The binder covered a patch of a NIPSNAP family protein from the Terrabacteria group, made up of exposed strands, the loops beside them and a little of one helix. It was a 91-residue minibinder that met this surface with its second and third helices and the loop between them.

Target sequence (possibly one domain of the protein): MLYELRVYEILPGRMPAMLARLERASEVFRQHGFDIAGVWTEVVDGNPRLIYINVYESLEAQQRQWEAFAQDPAWAAIEADSEEDGPIVAGVTSTFMDPAYFSPLK

Starting binder: MAALIEEVFFLLKEAKELADDPEDKATVKLIYNLATRKVEALENGEEGGNPYYNQQIESDLKRQIKILEFIIKKKKKKKKKGKKGDKGKKN

Predicted structure:
């Protein structure tokens, strides 16, 4: 299995909006086959970050799923609604990871 | 890519001068740090076999441009509004 670490840099004060947007988007993610191992929040140097790990069968699957999700009108509507009072995300970092042989997630 | 990087840093200079509340100042600082890290990663060739890397950077830079433009427009409107506050001058 291929693992993707996604780190979202959240604008000051916008984490509640980010969490609400992702809660609404959870069904759209599921419809596009996303397998999410966990979702976390943290604060680094005073800046909120949202972190989640996705699981894929392959890099090709990851590419297909994100392309389809990005074009889904249901997501576009959720994104637009959530940003009515301004932007939420300042940056997104994606890192691909292979599990260690002893990892409980393989 | 070079043009997007130049635009982000150009807007950062203006937004830094105009940002006058804690959240906007924090936003400008965050974007400066994020953009600087992306430039350093590109110069070091650190993306490694990630086929999305350039697309992710371009998407982030475009997002950051929109955020900075929002701050600048908001502060220019506030600056114009504040300049008309001459209460004592009638003649």

All structures here, and every gain, loss or tie, were computed rather than measured. Each candidate was built on the best design so far, the incumbent, and compared with it.

The first candidate, T27S, was predicted to be helpful and became the incumbent. In the binder's second helix, threonine had rested against target L11, whereas serine only grazed target L11 and P12. Binder L30 now reached L11, so removing a methyl group may have let that neighbor settle in.

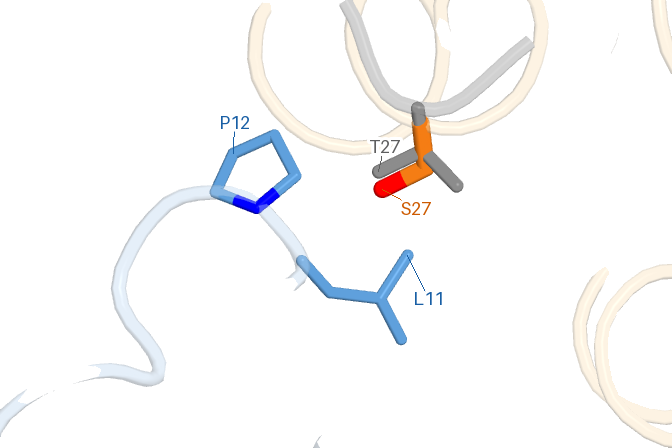
T27S beside target L11 and P12, with the old side chain gray, the new one orange and target residues blue. In every panel, a dashed line is a polar contact in that particular model; the text follows the consensus of the predictions, so the two can differ.

With Q56E, in the third helix, the modelled interface improved, and this change was also kept. Glutamine had hardly reached target S94. Glutamate lay against target T93 and hydrogen-bonded to the S94 backbone, plausibly because a carboxylate is a good acceptor for an exposed strand NH.

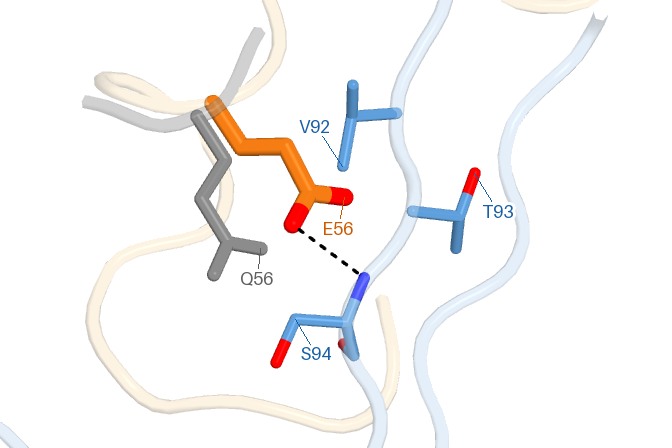
Q56E with target V92, T93 and S94.

L30M/E56S/F70V was predicted to diminish binding sharply. Methionine spread beyond target L11 and N47 to E9, I10 and A90, while serine traded the glutamate's contacts for a hydrogen bond to the target V92 backbone. Valine, in the third helix, lost the phenylalanine's hold on target G86 and P87. A backbone-to-backbone hydrogen bond between binder G49 and target F96 also disappeared. The blame could not be assigned to one change.

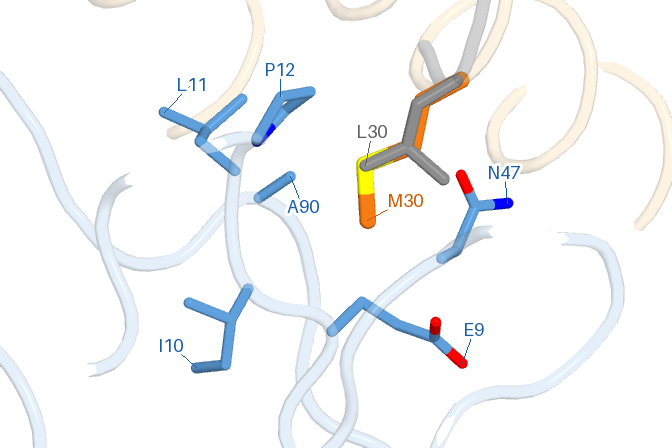
L30M among target E9, I10, L11, P12, N47 and A90.

The modelled interface deteriorated with P51Q/E56R/F70I. In the binder's loop, glutamine gave up the proline's contact with target F96, and isoleucine at 70 kept only target P87. Arginine formed a salt bridge with target E4 but sat near the like charge of target R6. The loop's hydrogen bonds from G49 to target F96 and from N50 to target S94 were lost too, which may have outweighed the salt bridge.

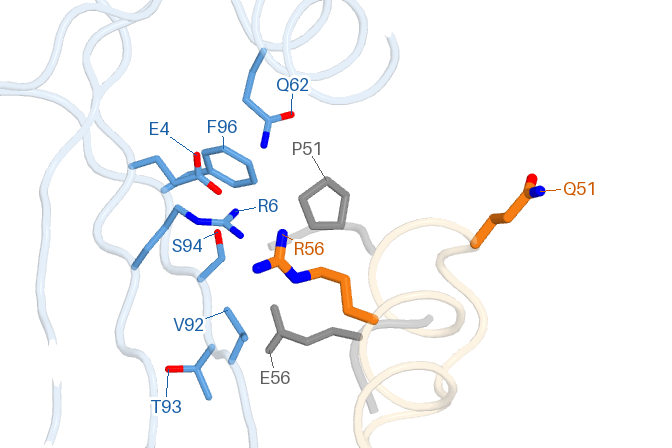
E56R and P51Q with target E4, R6, S94, F96 and nearby residues.

E56W alone was predicted to be harmful. Tryptophan leaned on target R6, V92 and S94 but did not reproduce the hydrogen bond to the S94 backbone. Added bulk apparently made a poor substitute for that polar link.

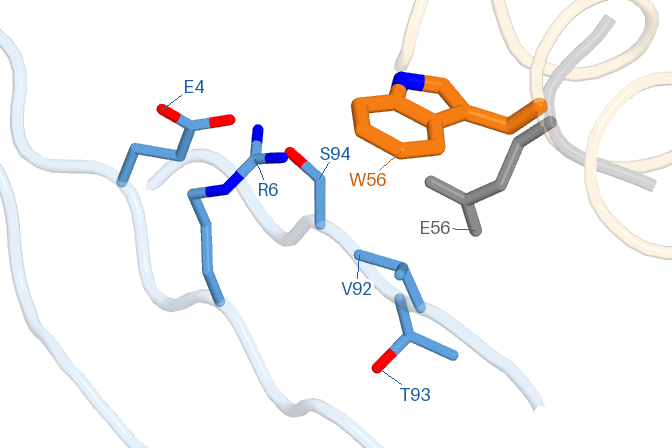
E56W with target E4, R6, V92, T93 and S94.

N50W was predicted to diminish binding. Asparagine had both touched target F96 and hydrogen-bonded to the target S94 backbone, and tryptophan kept only the F96 contact. Binder G49 and P51 also lost their hold on F96, suggesting that the large ring unseated the loop.

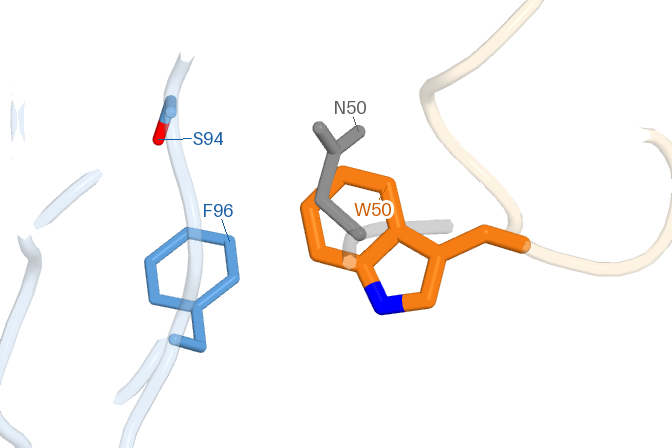
N50W near target S94 and F96, with the old binder laid onto the new pose.

L30Q was predicted to be harmless, though no advance, so leucine stayed. Glutamine gave up target L11, kept target N47 and added a hydrogen bond to the target I10 backbone. The polar contact seemed to repay the lost hydrophobic one.

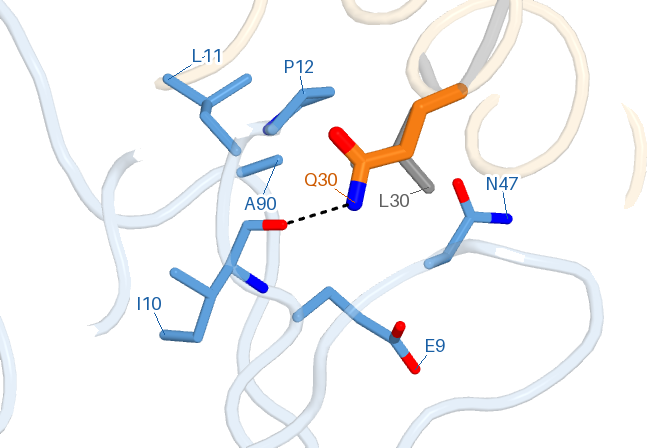
L30Q with target I10, L11, N47 and their neighbors.

For S27F/L30V/N50Q, the modelled interface deteriorated badly. Phenylalanine pressed against target L11 and P12, but valine exchanged the leucine's contacts for P12 alone, and binder E23 lost touch with that proline. Glutamine moved to target T95, abandoning the S94 hydrogen bond, and the loop's contacts with target F96 vanished. Crowding at the helix, disruption of the loop or both could have been responsible.

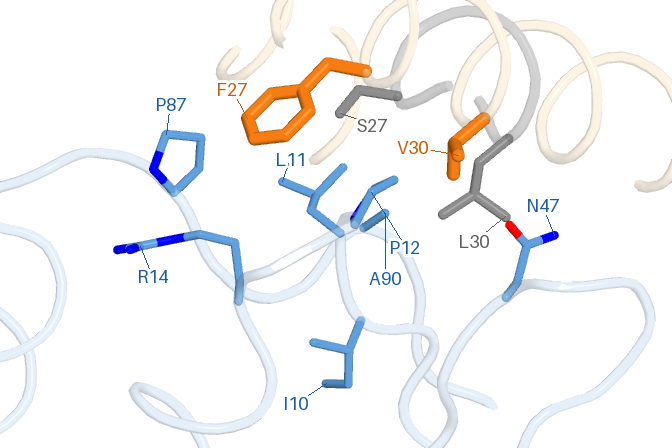
L30V and S27F near target L11, P12, N47 and A90.

Q64R left predicted binding essentially unchanged and was not adopted. From the third helix, arginine hydrogen-bonded to the target A90 backbone just as glutamine had. Both are long hydrogen-bond donors, which probably explained the tie.

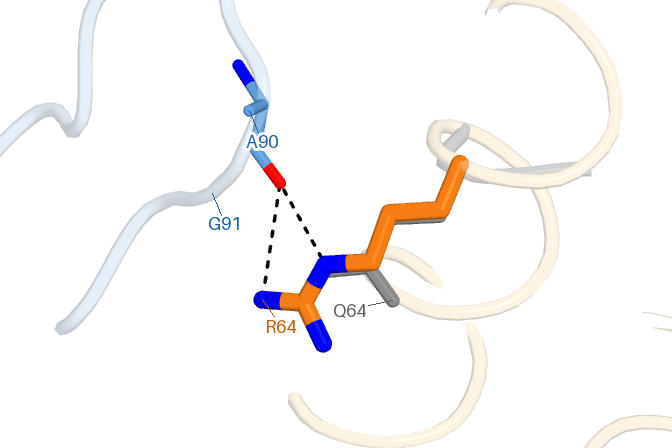
Q64R beside target A90 and G91.

G49D/N50P/E56Q was predicted to be harmful. Glutamine at 56 retained the hydrogen bond to target S94 but no longer lay against T93. Neither aspartate nor proline made a lasting contact, and binder P51 left target F96 as well. Replacing flexible glycine and adding rigid proline may have reshaped the loop, although position 56 had also reverted to a less favored residue.

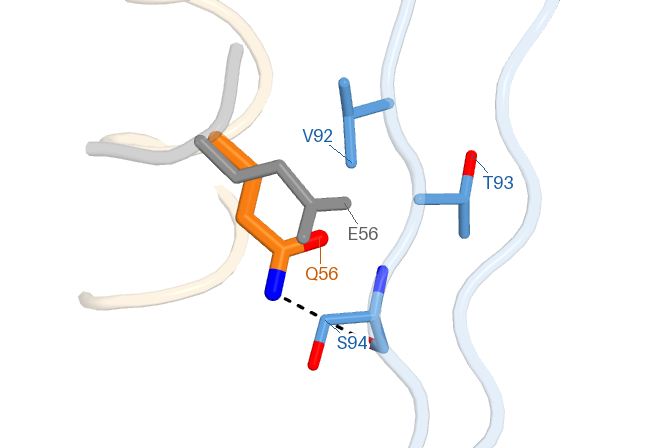
E56Q with target V92, T93 and S94.

With G49Y by itself, the modelled interface deteriorated. Tyrosine rested on target F96, but the backbone hydrogen bond to that residue was gone. Glycine can adopt conformations that other residues find costly, and the bond may have depended on one.

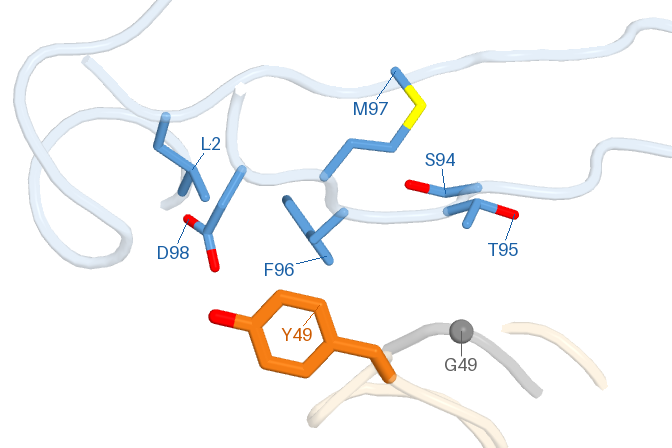
G49Y near target F96 and surrounding residues, including L2, T95 and M97.

L30I/D60Y/F70L was predicted to be very harmful. Isoleucine touched target P12 in place of L11, and leucine at 70 only brushed target P87. In the third helix, tyrosine covered target G91, V92 and T93 but lacked the aspartate's hydrogen bond to the V92 backbone. The binder shifted on the target, and its G49 and N50 lost their contacts, so the damage extended beyond the changed sites.

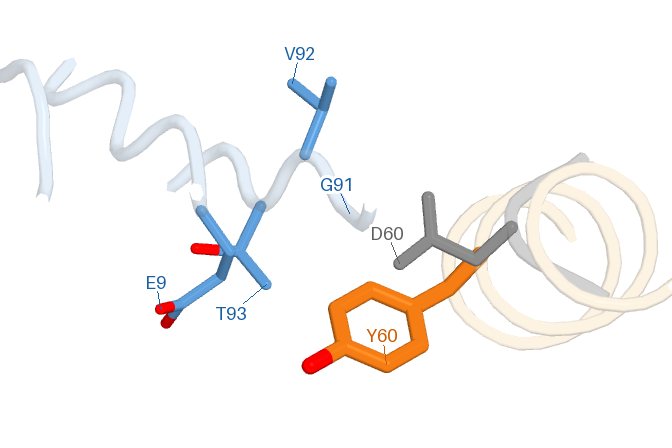
D60Y with target E9, G91, V92 and T93.

E56S, this time alone, was predicted to diminish binding. Serine, probably too short to stand in for glutamate, held no stable contact. Binder G49 lost its bond to target F96, and binder Y52 swapped target Q63 for F96. The loss was smaller than with L30M/E56S/F70V, implying that the other two changes together had added to the harm there.

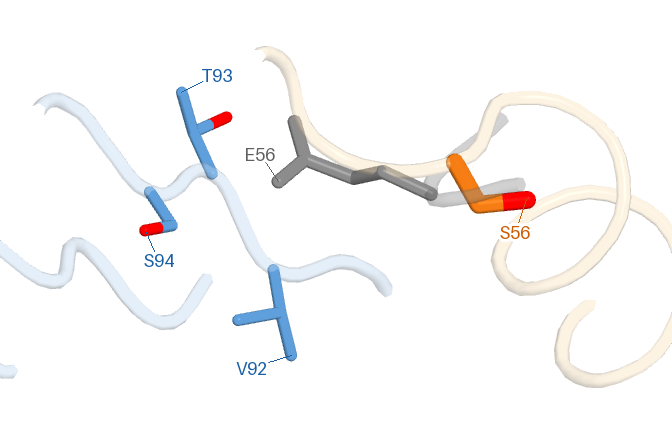
E56S with target V92, T93 and S94.

The modelled interface also deteriorated with D60Q. Glutamine stayed against target G91 but dropped the hydrogen bond to the target V92 backbone. The shorter, charged aspartate seemed better placed to accept that bond.

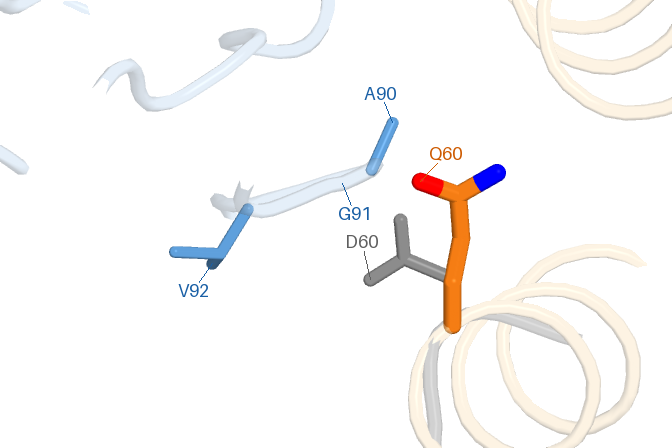
D60Q beside target A90, G91 and V92.

L34Y, in the second helix, was predicted to be harmful. Leucine had sat against target E9 and A90. Tyrosine kept E9, traded A90 for G91 and hydrogen-bonded to target T93 and the V92 backbone, while binder K38 also bonded to T93. Binder N50 lost its link to target S94, but the contacts did not clearly explain why the gains fell short.

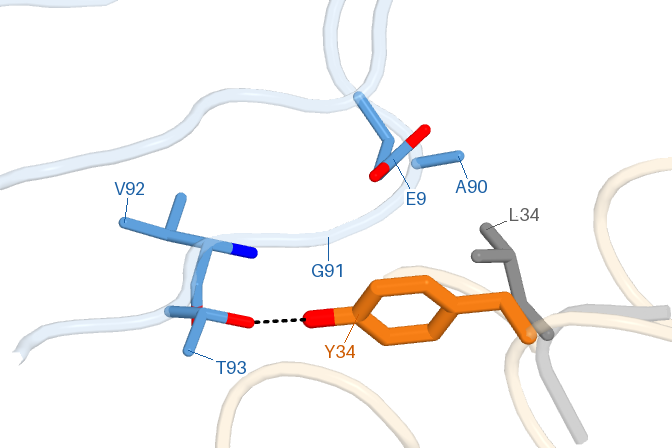
L34Y with target E9, A90, G91, V92 and T93.

K13E/K38R/F70W was predicted to boost binding, and all three changes passed into the new incumbent. Position 13, in the first helix, had no lasting target contact before or after. In the second helix, lysine had only skimmed target T93, whereas arginine hydrogen-bonded to the target V92 backbone. Tryptophan covered target G86 and P87 as phenylalanine had, and a broad ring is a natural partner for glycine and proline. The new bond and the larger ring were both plausible contributors, but neither was tested separately.

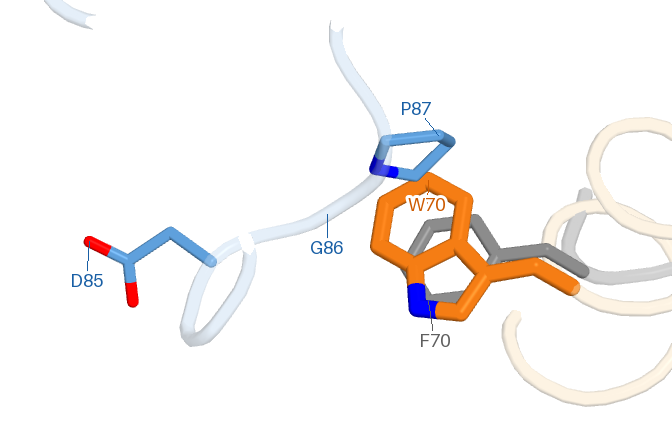
F70W next to target D85, G86 and P87.

Under E23K/S27V/L30F, the modelled interface deteriorated. Lysine, in the second helix, lost the glutamate's contact with target P12. Valine took up P12, and phenylalanine added target E9, P12 and A90 to the leucine's contacts. However, binder A26 left P12, and binder N50 lost its hydrogen bond to target S94. The extra bulk may have displaced the helix, though the charge reversal could also have mattered.

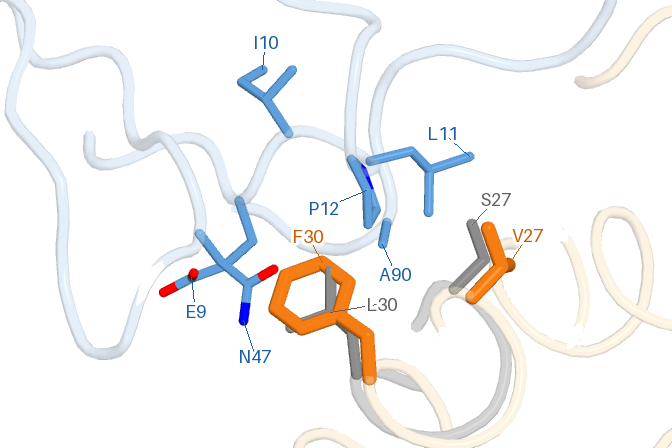
L30F and S27V among target E9, I10, L11, P12, N47 and A90.

R38E was predicted to diminish binding. Glutamate made no persistent contact, and the hydrogen bond to the target V92 backbone disappeared. That fitted a backbone carbonyl needing a donor, which arginine can supply and a carboxylate cannot.

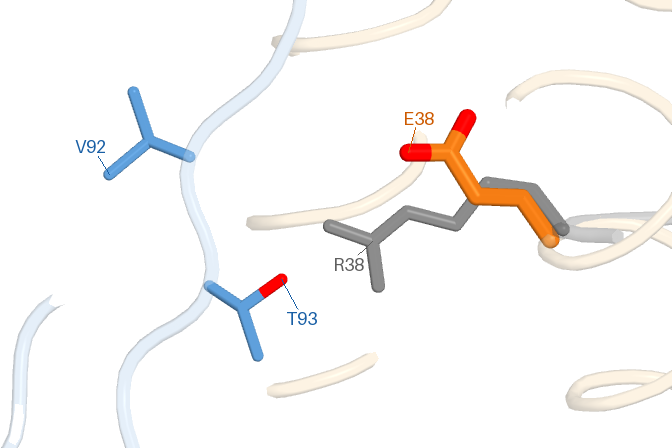
R38E with target V92 and T93.

A26Q, in the second helix, was predicted to be neutral, so alanine remained. Glutamine preserved the contact with target P12 and added hydrogen bonds to target N47 and the G46 backbone. These may only have repaid the cost of immobilizing a flexible side chain and stripping it of water.

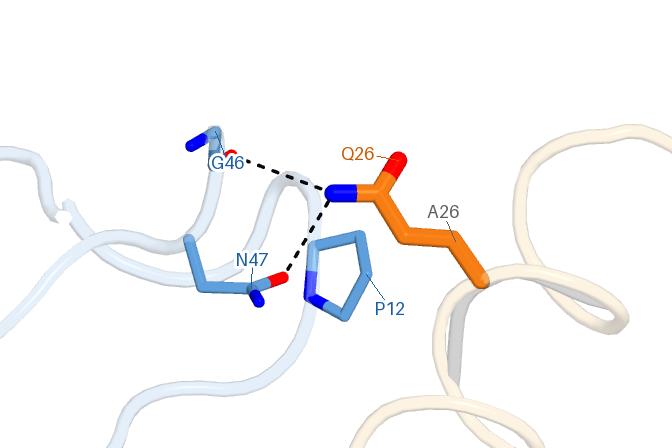
A26Q with target P12, G46 and N47.

The best design overall therefore carried K13E/T27S/K38R/Q56E/F70W. Its modelled interface was far better than the starting one and was predicted with confidence.

Final binder: MAALIEEVFFLLEEAKELADDPEDKASVKLIYNLATRRVEALENGEEGGNPYYNQEIESDLKRQIKILEWIIKKKKKKKKKGKKGDKGKKN

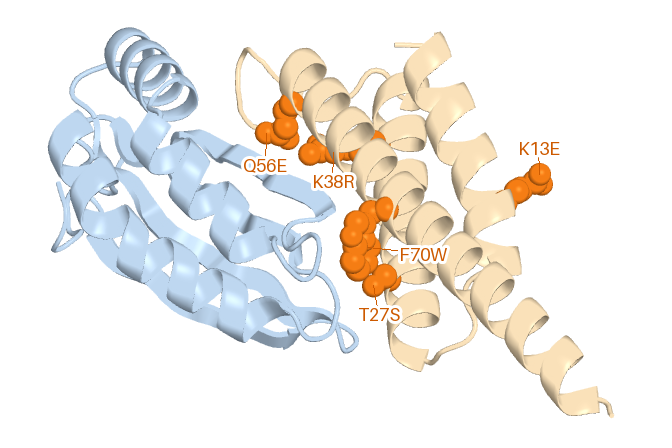
The whole final complex, with the target pale blue, the binder pale orange and side chains that differ from the start shown as orange spheres.

Above all, the predictions favored hydrogen bonds to the exposed backbone of the target strand from A90 to F96. On the binder, that meant a long donor at 64 (glutamine or arginine) for target A90, aspartate at 60 and arginine at 38 for target V92, and glutamate at 56 and asparagine at 50 for target S94. Glycine at 49 bonded to target F96, with binder P51 resting on the same residue and Y52 against target L59 and Q63.

Around that strand, the favored binder had a small serine at 27, leucine at 34 against target E9 and A90, and leucine or glutamine at 30 near target N47. Alanine and glutamine served about equally at 26, beside target P12. An aromatic ring at 70 covered target G86 and P87, and every candidate with an aliphatic residue there fared worse, although always alongside other changes. Binder R63 and I67 lay against target A90 and its neighbors but were never varied.

The predictions argued against large aromatics at binder positions 34, 49, 50 and 56, against serine at 56, glutamine at 60 and glutamate at 38, and against disturbing the G49 to P51 loop. Touching more of the target was no guarantee of a better modelled interface, especially when it cost an existing backbone hydrogen bond.